# Editing a minibinder against a DUF1080 domain-containing protein

The target is a DUF1080 domain-containing protein from an Anaerolineales bacterium.

Target sequence: MRSSWLLLSLSLGLAFTLLACQQKDESGRPIIFQEYFEGTVSDEWRYAGDYDQLLLVGNQLGGPGDGLAQMCVGELDWDDYIVTLWTDHSKGSLVVYFRLQNWDETYGFLIQENVANLFSRYDNDATVDIESVKEISEDPVQVQIQVVGDEVVTSINGDHFFTFQDARLPTGRVCLELAGDVLVDNFVITEP

Starting binder sequence: REYRFRPPPGMSDAQQRRLALNMFRWFDRQEARRRGDPDYVDDDDDDIEYWYDDDGILVVRRR

Backbone model:
Amino acid sequence: MRSSWLLLSLSLGLAFTLLACQQKDESGRPIIFQEYFEGTVSDEWRYAGDYDQLLLVGNQLGGPGDGLAQMCVGELDWDDYIVTLWTDHSKGSLVVYFRLQNWDETYGFLIQENVANLFSRYDNDATVDIESVKEISEDPVQVQIQVVGDEVVTSINGDHFFTFQDARLPTGRVCLELAGDVLVDNFVITEP
Amino acid sequence: REYRFRPPPGMSDAQQRRLALNMFRWFDRQEARRRGDPDYVDDDDDDIEYWYDDDGILVVRRR
């Protein structure tokens, strides 16, 4: 048997093993992106605004204080995914933009003070649909946002928040917008 | 800038207006921050106008 065939077989076996070891979340969903803010922050983030004022606070992402910072991951052609994160909103606010094409064409999940607001924004006539708004009493919370086809399902601490149907925003990236001293951790994007 | 707000069903006109004015201020403040405007201040309530268009959408802008 030629040594080149043995090396080729080992290389193919290793590549196949690496592909078969796709990281999965606790529910078995393939992980597309994860960020735990433990030491080094992923180089996949794309920043805007006052991002030089973002900081790590005990292995959690801390907001920019008086500033406003944005950080985005993913591509304009991302269609279906689940976003999960932890946030402490006692000292600031967070928006999770998802299916974002630009700041005027996106879904948004805003948490500020004791209110969560789910909205749709599209720029054909700068219209904002306010899909749901609720008081929330818990802090910190886990937020989960699922987008599959035309359906958006959102949850807070495992409890259903709101579901709506919308075909206007079929694809886009995920962005975080931080204000004040909000904290973010355990940021995970999976396939549905 | 002119914002068109479609509030969720079941709100009174007063609730719809309050929600839309709050969202107008929030969006306008964030846009000013994104463009790095150091002189931005929130508008007074008297500097904000609103009306319903022919489709029943609540329109809000700076007077």

All structures and outcomes here are model-based predictions, and none has been tested experimentally.

## Step 1

In terms of binding the target, p.Phe5Tyr/p.Leu19Phe/p.Phe27Ala presumably makes the binder far inferior to the starting design, our first incumbent. Beforehand, binder Phe5 rests on target Val128, Leu19 on target Ile130, and Phe27 on target Phe119, Arg121 and Val128. The variant cannot be placed reliably. Removing the ring at position 27 may empty a hydrophobic patch, but the three effects cannot be separated.

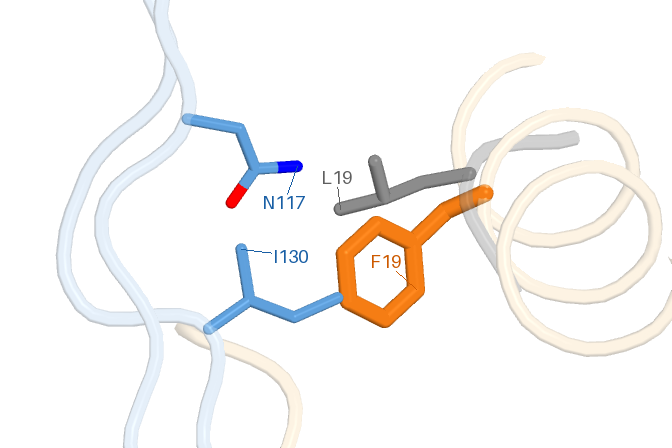
Close-up of p.Leu19Phe overlaid on the earlier pose, with the old side chain gray, the new one orange, and target Asn117 and Ile130 blue. Only one of the repeated predictions is pictured each time, with dashes for its possible hydrogen bonds; the text goes by what most predictions agree on, which may be fewer bonds.

## Step 2

If p.Phe5Ala/p.Phe27Tyr/p.Arg33Asp is made, binding is likely to be much poorer. No dependable pose emerges. Alanine removes the ring that meets target Val128, tyrosine brings a hydroxyl to a largely nonpolar contact, and a short acid replaces binder Arg33, which lies against target Leu68. Any of these could contribute.

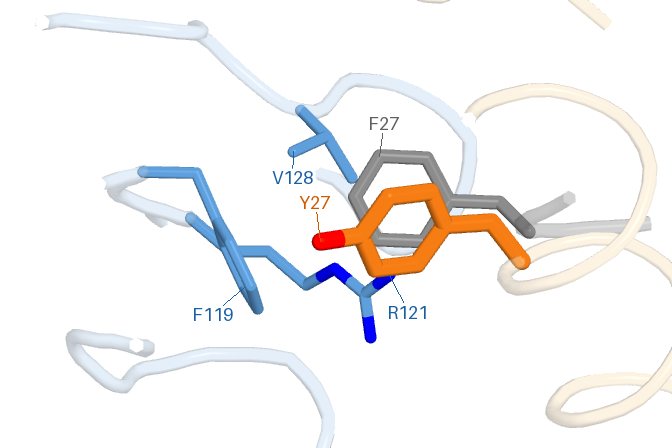
The p.Phe27Tyr edit with target Phe119, Arg121 and Val128.

## Step 3

Predicted outcome of p.Arg4Glu/p.Glu31Gln: it greatly destabilizes the complex. Binder Arg4, in the first strand, lies on target Thr127 and pairs its backbone with target Val128, whereas binder Glu31 has no lasting contact. The charge reversal at position 4 is thus the likelier cause, although the variant's placement is too uncertain to confirm it.

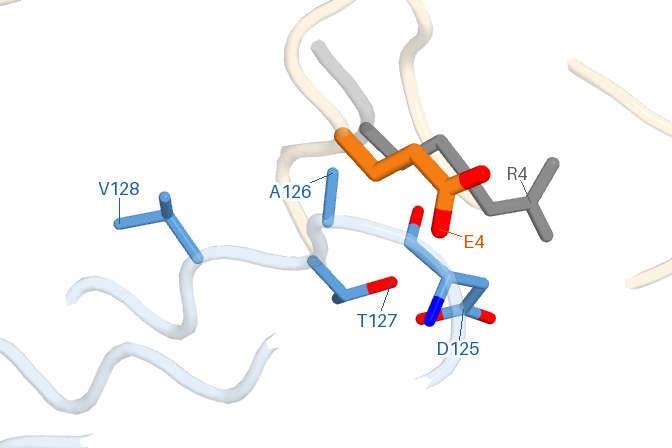
The p.Arg4Glu edit overlaid on the earlier pose, beside target Asp125, Ala126, Thr127 and Val128.

## Step 4

For binding the target, p.Arg4Leu/p.Phe27Leu/p.Arg33Gly presumably makes the binder inferior to the incumbent. Again there is no trustworthy pose. Leucine at position 27 stays hydrophobic but offers target Phe119 less surface, position 4 loses its charge, and glycine gives up the side chain on target Leu68 and may loosen the helix. The starting design stays.

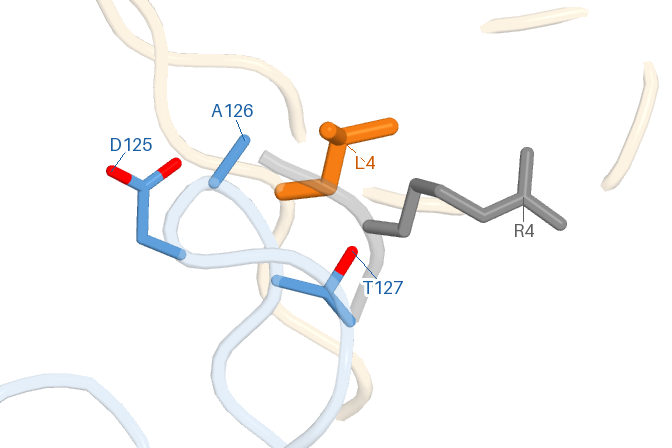
The p.Arg4Leu edit with target Asp125, Ala126 and Thr127.

## Step 5

If p.Tyr3Met/p.Gln30Val/p.Glu31Asp is made, binding is likely to be much better, and this variant becomes the incumbent. Binder Tyr3 only grazes target Arg121 and Ala126, whereas the flexible, nonpolar Met3 settles on target Ile130. In the helix, Val30 keeps the contact with target Leu68. Binder Asp31 gains a salt bridge to target Arg121, though it also approaches the like charge of target Asp104.

The pose shifts too. Binder Glu2 replaces Arg6 as a backbone partner of target Val128, which binder Phe5 leaves. Binder Arg4 gains a salt bridge to target Asp129 and a backbone hydrogen bond to target Ile130. This realigned strand pairing plausibly underlies the gain, but no single edit can take the credit.

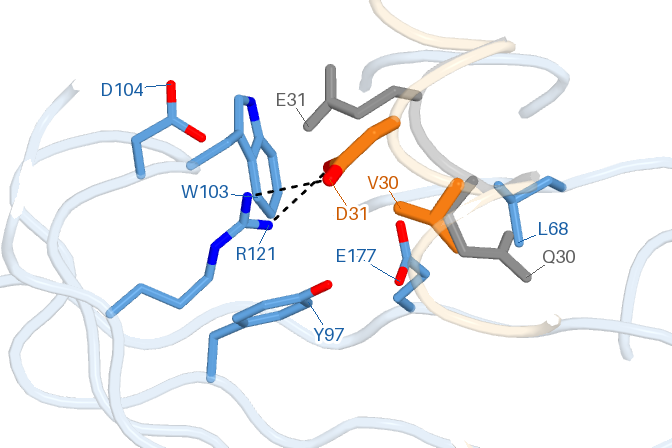
The p.Gln30Val/p.Glu31Asp edits with target Leu68, Tyr97, Trp103, Asp104, Arg121 and Glu177.

## Step 6

Predicted outcome of p.Arg17Lys/p.Met23Leu: it leaves the complex about as stable as before, and the incumbent stays. Neither residue at helix position 17 holds a target contact. Binder Leu23 meets target Asn117 and Ile130 as methionine does, suggesting that either medium-sized hydrophobic side chain serves.

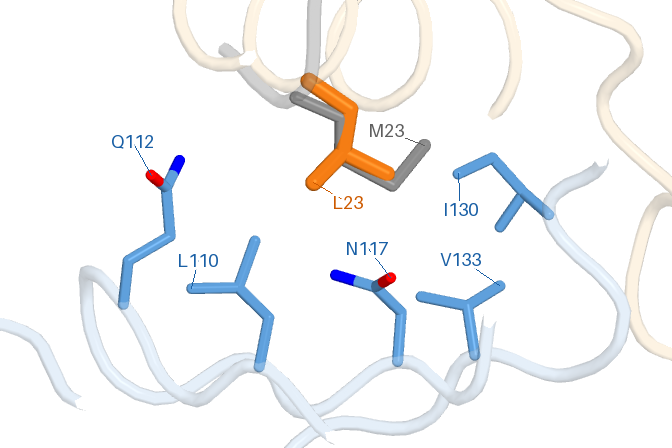
The p.Met23Leu edit with target Leu110, Gln112, Asn117, Ile130 and Val133.

## Step 7

In terms of binding, p.Glu2Lys/p.Phe5Tyr/p.Trp26Phe presumably makes the binder far inferior to the incumbent. Strand position 2 loses its backbone hydrogen bond to target Val128, while Tyr5 preserves the packing against target Ile130 and Val133. In the helix, Trp26 spans target Leu68, Ser93, Val95, Leu110, Gln112 and Ala179; the smaller phenylalanine keeps only Val95 and Leu110. Binder Phe27 also leaves target Ile130, so both strand and helix may share the damage.

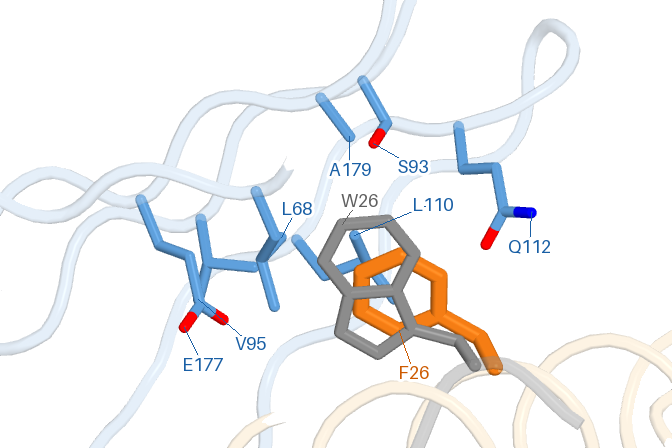
The p.Trp26Phe edit among target residues including Leu68, Ser93, Val95, Leu110 and Gln112.

## Step 8

If p.Glu2Arg/p.Arg6Pro is made, binding is likely to be much poorer. The variant has no reliable pose. Binder Glu2 pairs with target Val128 through its backbone, and binder Arg6 only brushes target Ile130, so side-chain contacts explain little. Charge reversal, or proline constraining the loop just after the strand, might disturb the pairing.

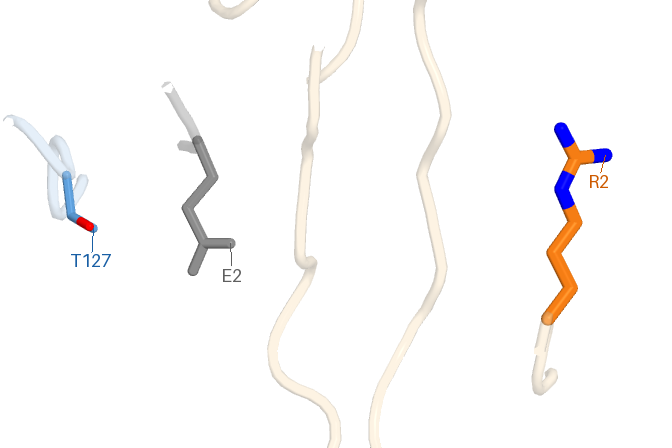
The p.Glu2Arg edit overlaid on the earlier pose, beside target Thr127.

## Step 9

Predicted outcome of p.Met3Glu/p.Leu19Trp: it strongly destabilizes the complex. In the incumbent, Met3 covers target Ile130, and Leu19 fits against target Val115 and Val133. The variant's position is uncertain, but a carboxylate is costly to bury against isoleucine, and tryptophan may be too bulky for the leucine's place.

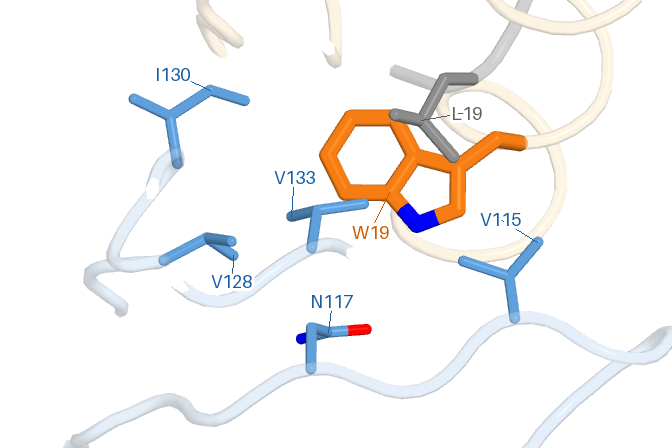
The p.Leu19Trp edit with target Val115, Asn117, Val128, Ile130 and Val133.

## Step 10

For binding the target, p.Arg1Met/p.Met3Tyr/p.Trp26His presumably leaves the binder far inferior to the incumbent. Binder Met1 removes a positive charge near target Arg121 but finds no steady partner. Position 3 moves from target Ile130 to Ala126, and the smaller, more polar His26 merely skims target Gln112 and Glu177.

The pose shifts, and binder Glu2 and Arg4 lose the bonds gained in step 5. Lost helix packing and altered strand pairing probably outweigh any electrostatic relief.

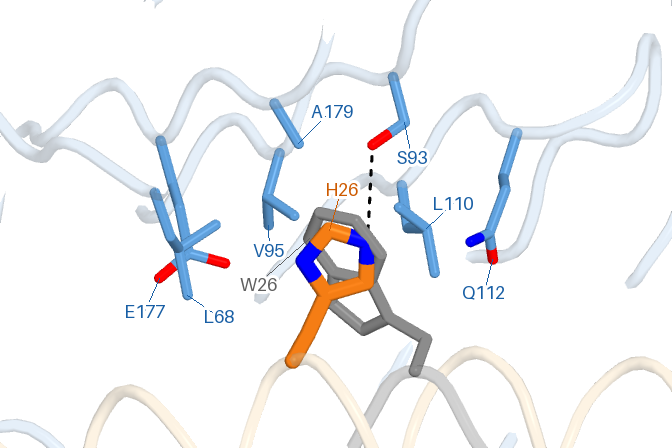
The p.Trp26His edit among target residues including Val95, Leu110, Gln112 and Glu177.

## Step 11

If p.Leu19Lys/p.Asn22Asp is made, binding is likely to be much poorer. Binder Lys19 hardly reaches target Val115 and Val133, where leucine sits snugly, and Asp22 loses asparagine's faint contact with target Gln112 and Glu113. Binder Trp26 also slips off target Ser93. Both new charges seem ill suited: one faces nonpolar valines, and the other may be repelled by the glutamate.

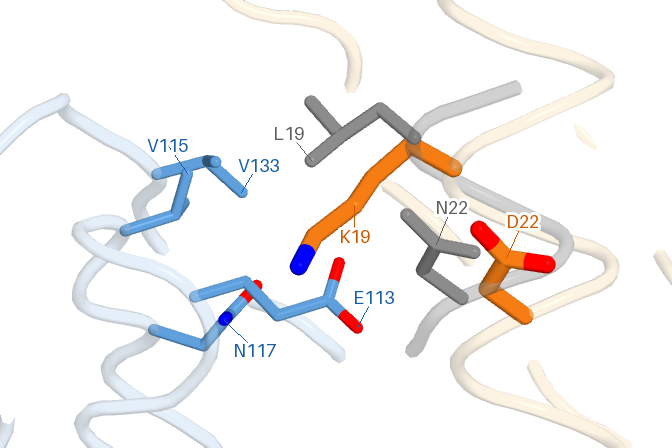
The p.Leu19Lys/p.Asn22Asp edits with target Glu113, Val115, Asn117 and Val133.

## Step 12

Predicted outcome of p.Arg1Met/p.Trp26Tyr: it stabilizes the complex, and both edits pass into the new incumbent. Binder Met1 trades a likely repulsion from target Arg121 for packing against target Val128. Binder Tyr26 covers less ground than tryptophan, but retains target Val95, Leu110 and Gln112 and adds a hydrogen bond to target Glu177. A ring with a polar tip appears to suit this nonpolar patch bordered by an acid, though either edit could supply the gain.

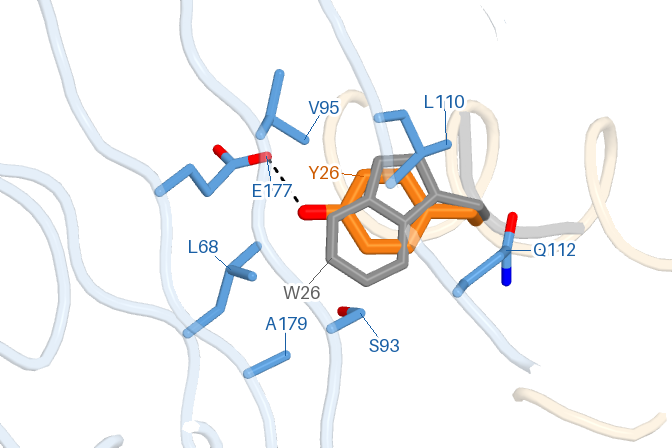
The p.Trp26Tyr edit among target residues including Val95, Leu110, Gln112 and Glu177.

## Step 13

In terms of binding, p.Pro7Ala/p.Asn22Tyr/p.Phe27Tyr presumably makes the binder inferior to the incumbent. Loop position 7 has no steady contact either way. Binder Tyr22 keeps the hydrogen bond that Asn22 now makes to target Glu113 and adds contacts with target Gln112 and Val115. Binder Tyr27 retains phenylalanine's packing and hydrogen-bonds to target Asn117. These added contacts do not explain the decline; a floppier loop or the cost of burying hydroxyls might.

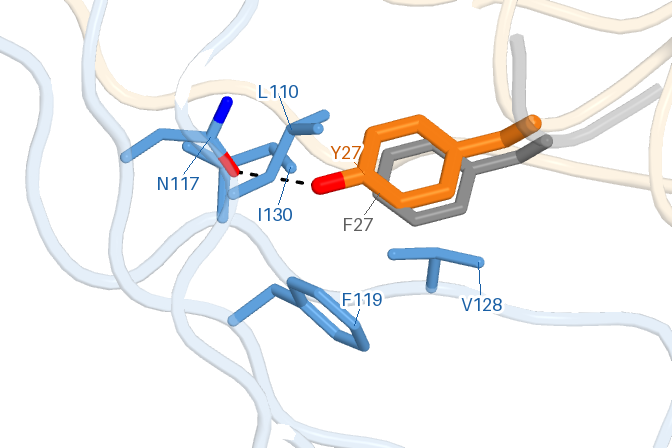
The p.Phe27Tyr edit with target Leu110, Asn117, Phe119, Val128 and Ile130.

## Step 14

If p.Met1Arg/p.Met3Tyr is made, binding is likely to be much poorer. The methionines' hold on target Val128 and Ile130 gives way to glancing contacts around target Ala126. The pose shifts toward the starting arrangement: binder Arg6 replaces Glu2 in pairing with target Val128, and binder Arg4 loses its salt bridge to target Asp129. The methionines may therefore help set the strand's alignment.

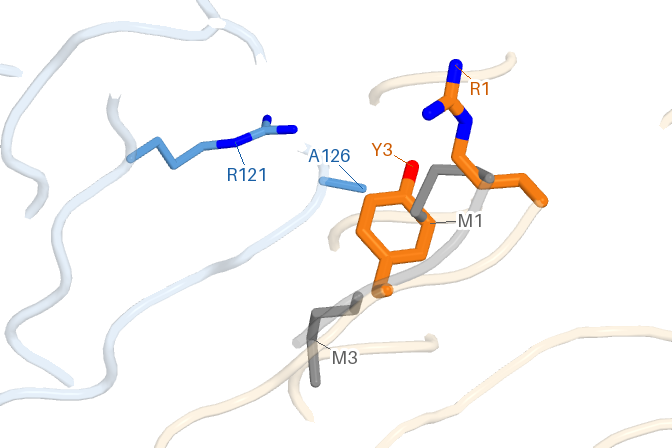
The p.Met1Arg/p.Met3Tyr edits, with the old binder overlaid on the new pose, beside target Arg121 and Ala126.

## Step 15

Predicted outcome of p.Met3Tyr/p.Asn22Trp: it greatly destabilizes the complex. Binder Tyr3 again gives up target Ile130. Binder Trp22 exchanges the hydrogen bond to target Glu113 for packing against target Leu110, Gln112 and Val115. Meanwhile, binder Leu19 loses target Val115, and binder Phe27 loses target Leu110 and Ile130. The large ring may gain its contacts at its neighbors' expense.

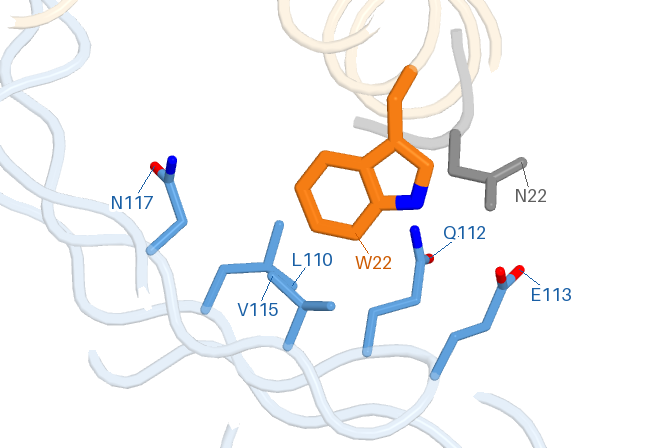
The p.Asn22Trp edit with target Leu110, Gln112, Glu113, Val115 and Asn117.

## Step 16

For binding the target, p.Glu2Val/p.Met3Tyr presumably makes the binder far inferior to the incumbent. Binder Val2 keeps the backbone pairing with target Val128 but not with Ala126. Binder Tyr3 lies on target Val128 instead of Ile130, which binder Phe27 also releases. New packing by binder Met1 and Met23 apparently cannot compensate.

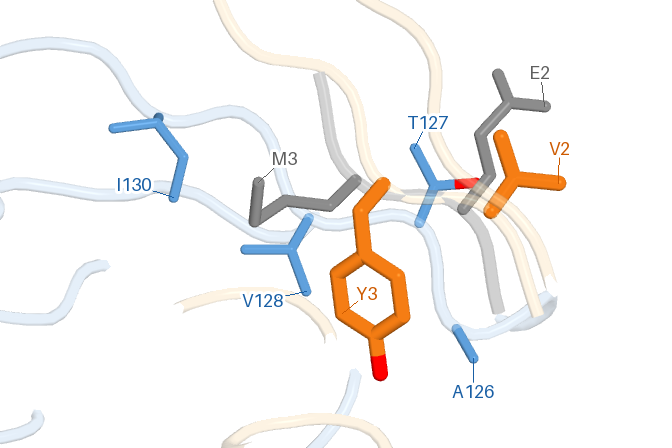
The p.Glu2Val/p.Met3Tyr edits with target Ala126, Thr127, Val128 and Ile130.

## Step 17

If p.Arg6Lys/p.Tyr26Glu/p.Phe27Ser is made, binding is likely to be much poorer. No credible pose remains. The loop edit is conservative and peripheral, so suspicion falls on the helix, where polar side chains replace the rings covering target Val95, Leu110, Phe119, Val128 and Ile130.

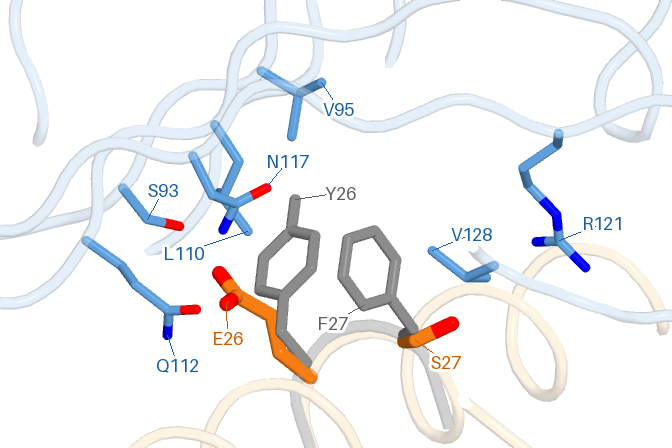
The p.Tyr26Glu/p.Phe27Ser edits overlaid on the earlier pose, among target residues including Val95, Leu110, Gln112 and Val128.

## What the target wants from a binder

The best design is the incumbent from step 12. It carries p.Arg1Met/p.Tyr3Met/p.Trp26Tyr/p.Gln30Val/p.Glu31Asp and is predicted to bind far better than the start, with a confidently modelled interface.

Final binder sequence: MEMRFRPPPGMSDAQQRRLALNMFRYFDRVDARRRGDPDYVDDDDDDIEYWYDDDGILVVRRR

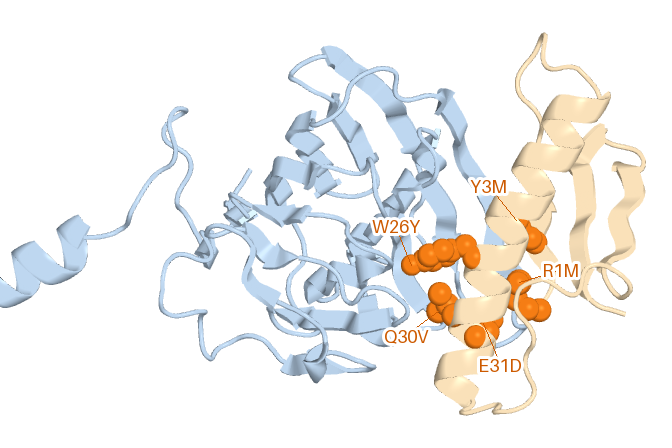
The final complex, with the target pale blue, the binder pale orange, and side chains that differ from the start as orange spheres.

The predictions favor a binder strand whose backbone, at Glu2 and Arg4, pairs with target Ala126, Val128 and Ile130. Flexible hydrophobic side chains at binder positions 1 and 3, along with Phe5, cover target Val128, Ile130 and Val133, while a positive charge at position 4 meets target Asp129.

Along the binder helix, they favor medium-sized hydrophobic residues at 19 and 23, a small neutral hydrogen-bonding residue at 22, tyrosine at 26 reaching target Glu177, phenylalanine at 27 on the nonpolar patch, and valine at 30 against target Leu68. Complementary charges complete the interface: binder Asp31, Arg33 and Arg34 pair with target Arg121, Asp50 and Asp104, respectively.

The predictions disfavor designs with tyrosine at binder position 3, charges at 3, 19 or 26, reversed charges at 2 or 4, bulky rings at 22, or no ring at 27. Because every step combines edits, each of these preferences is an inference from combinations.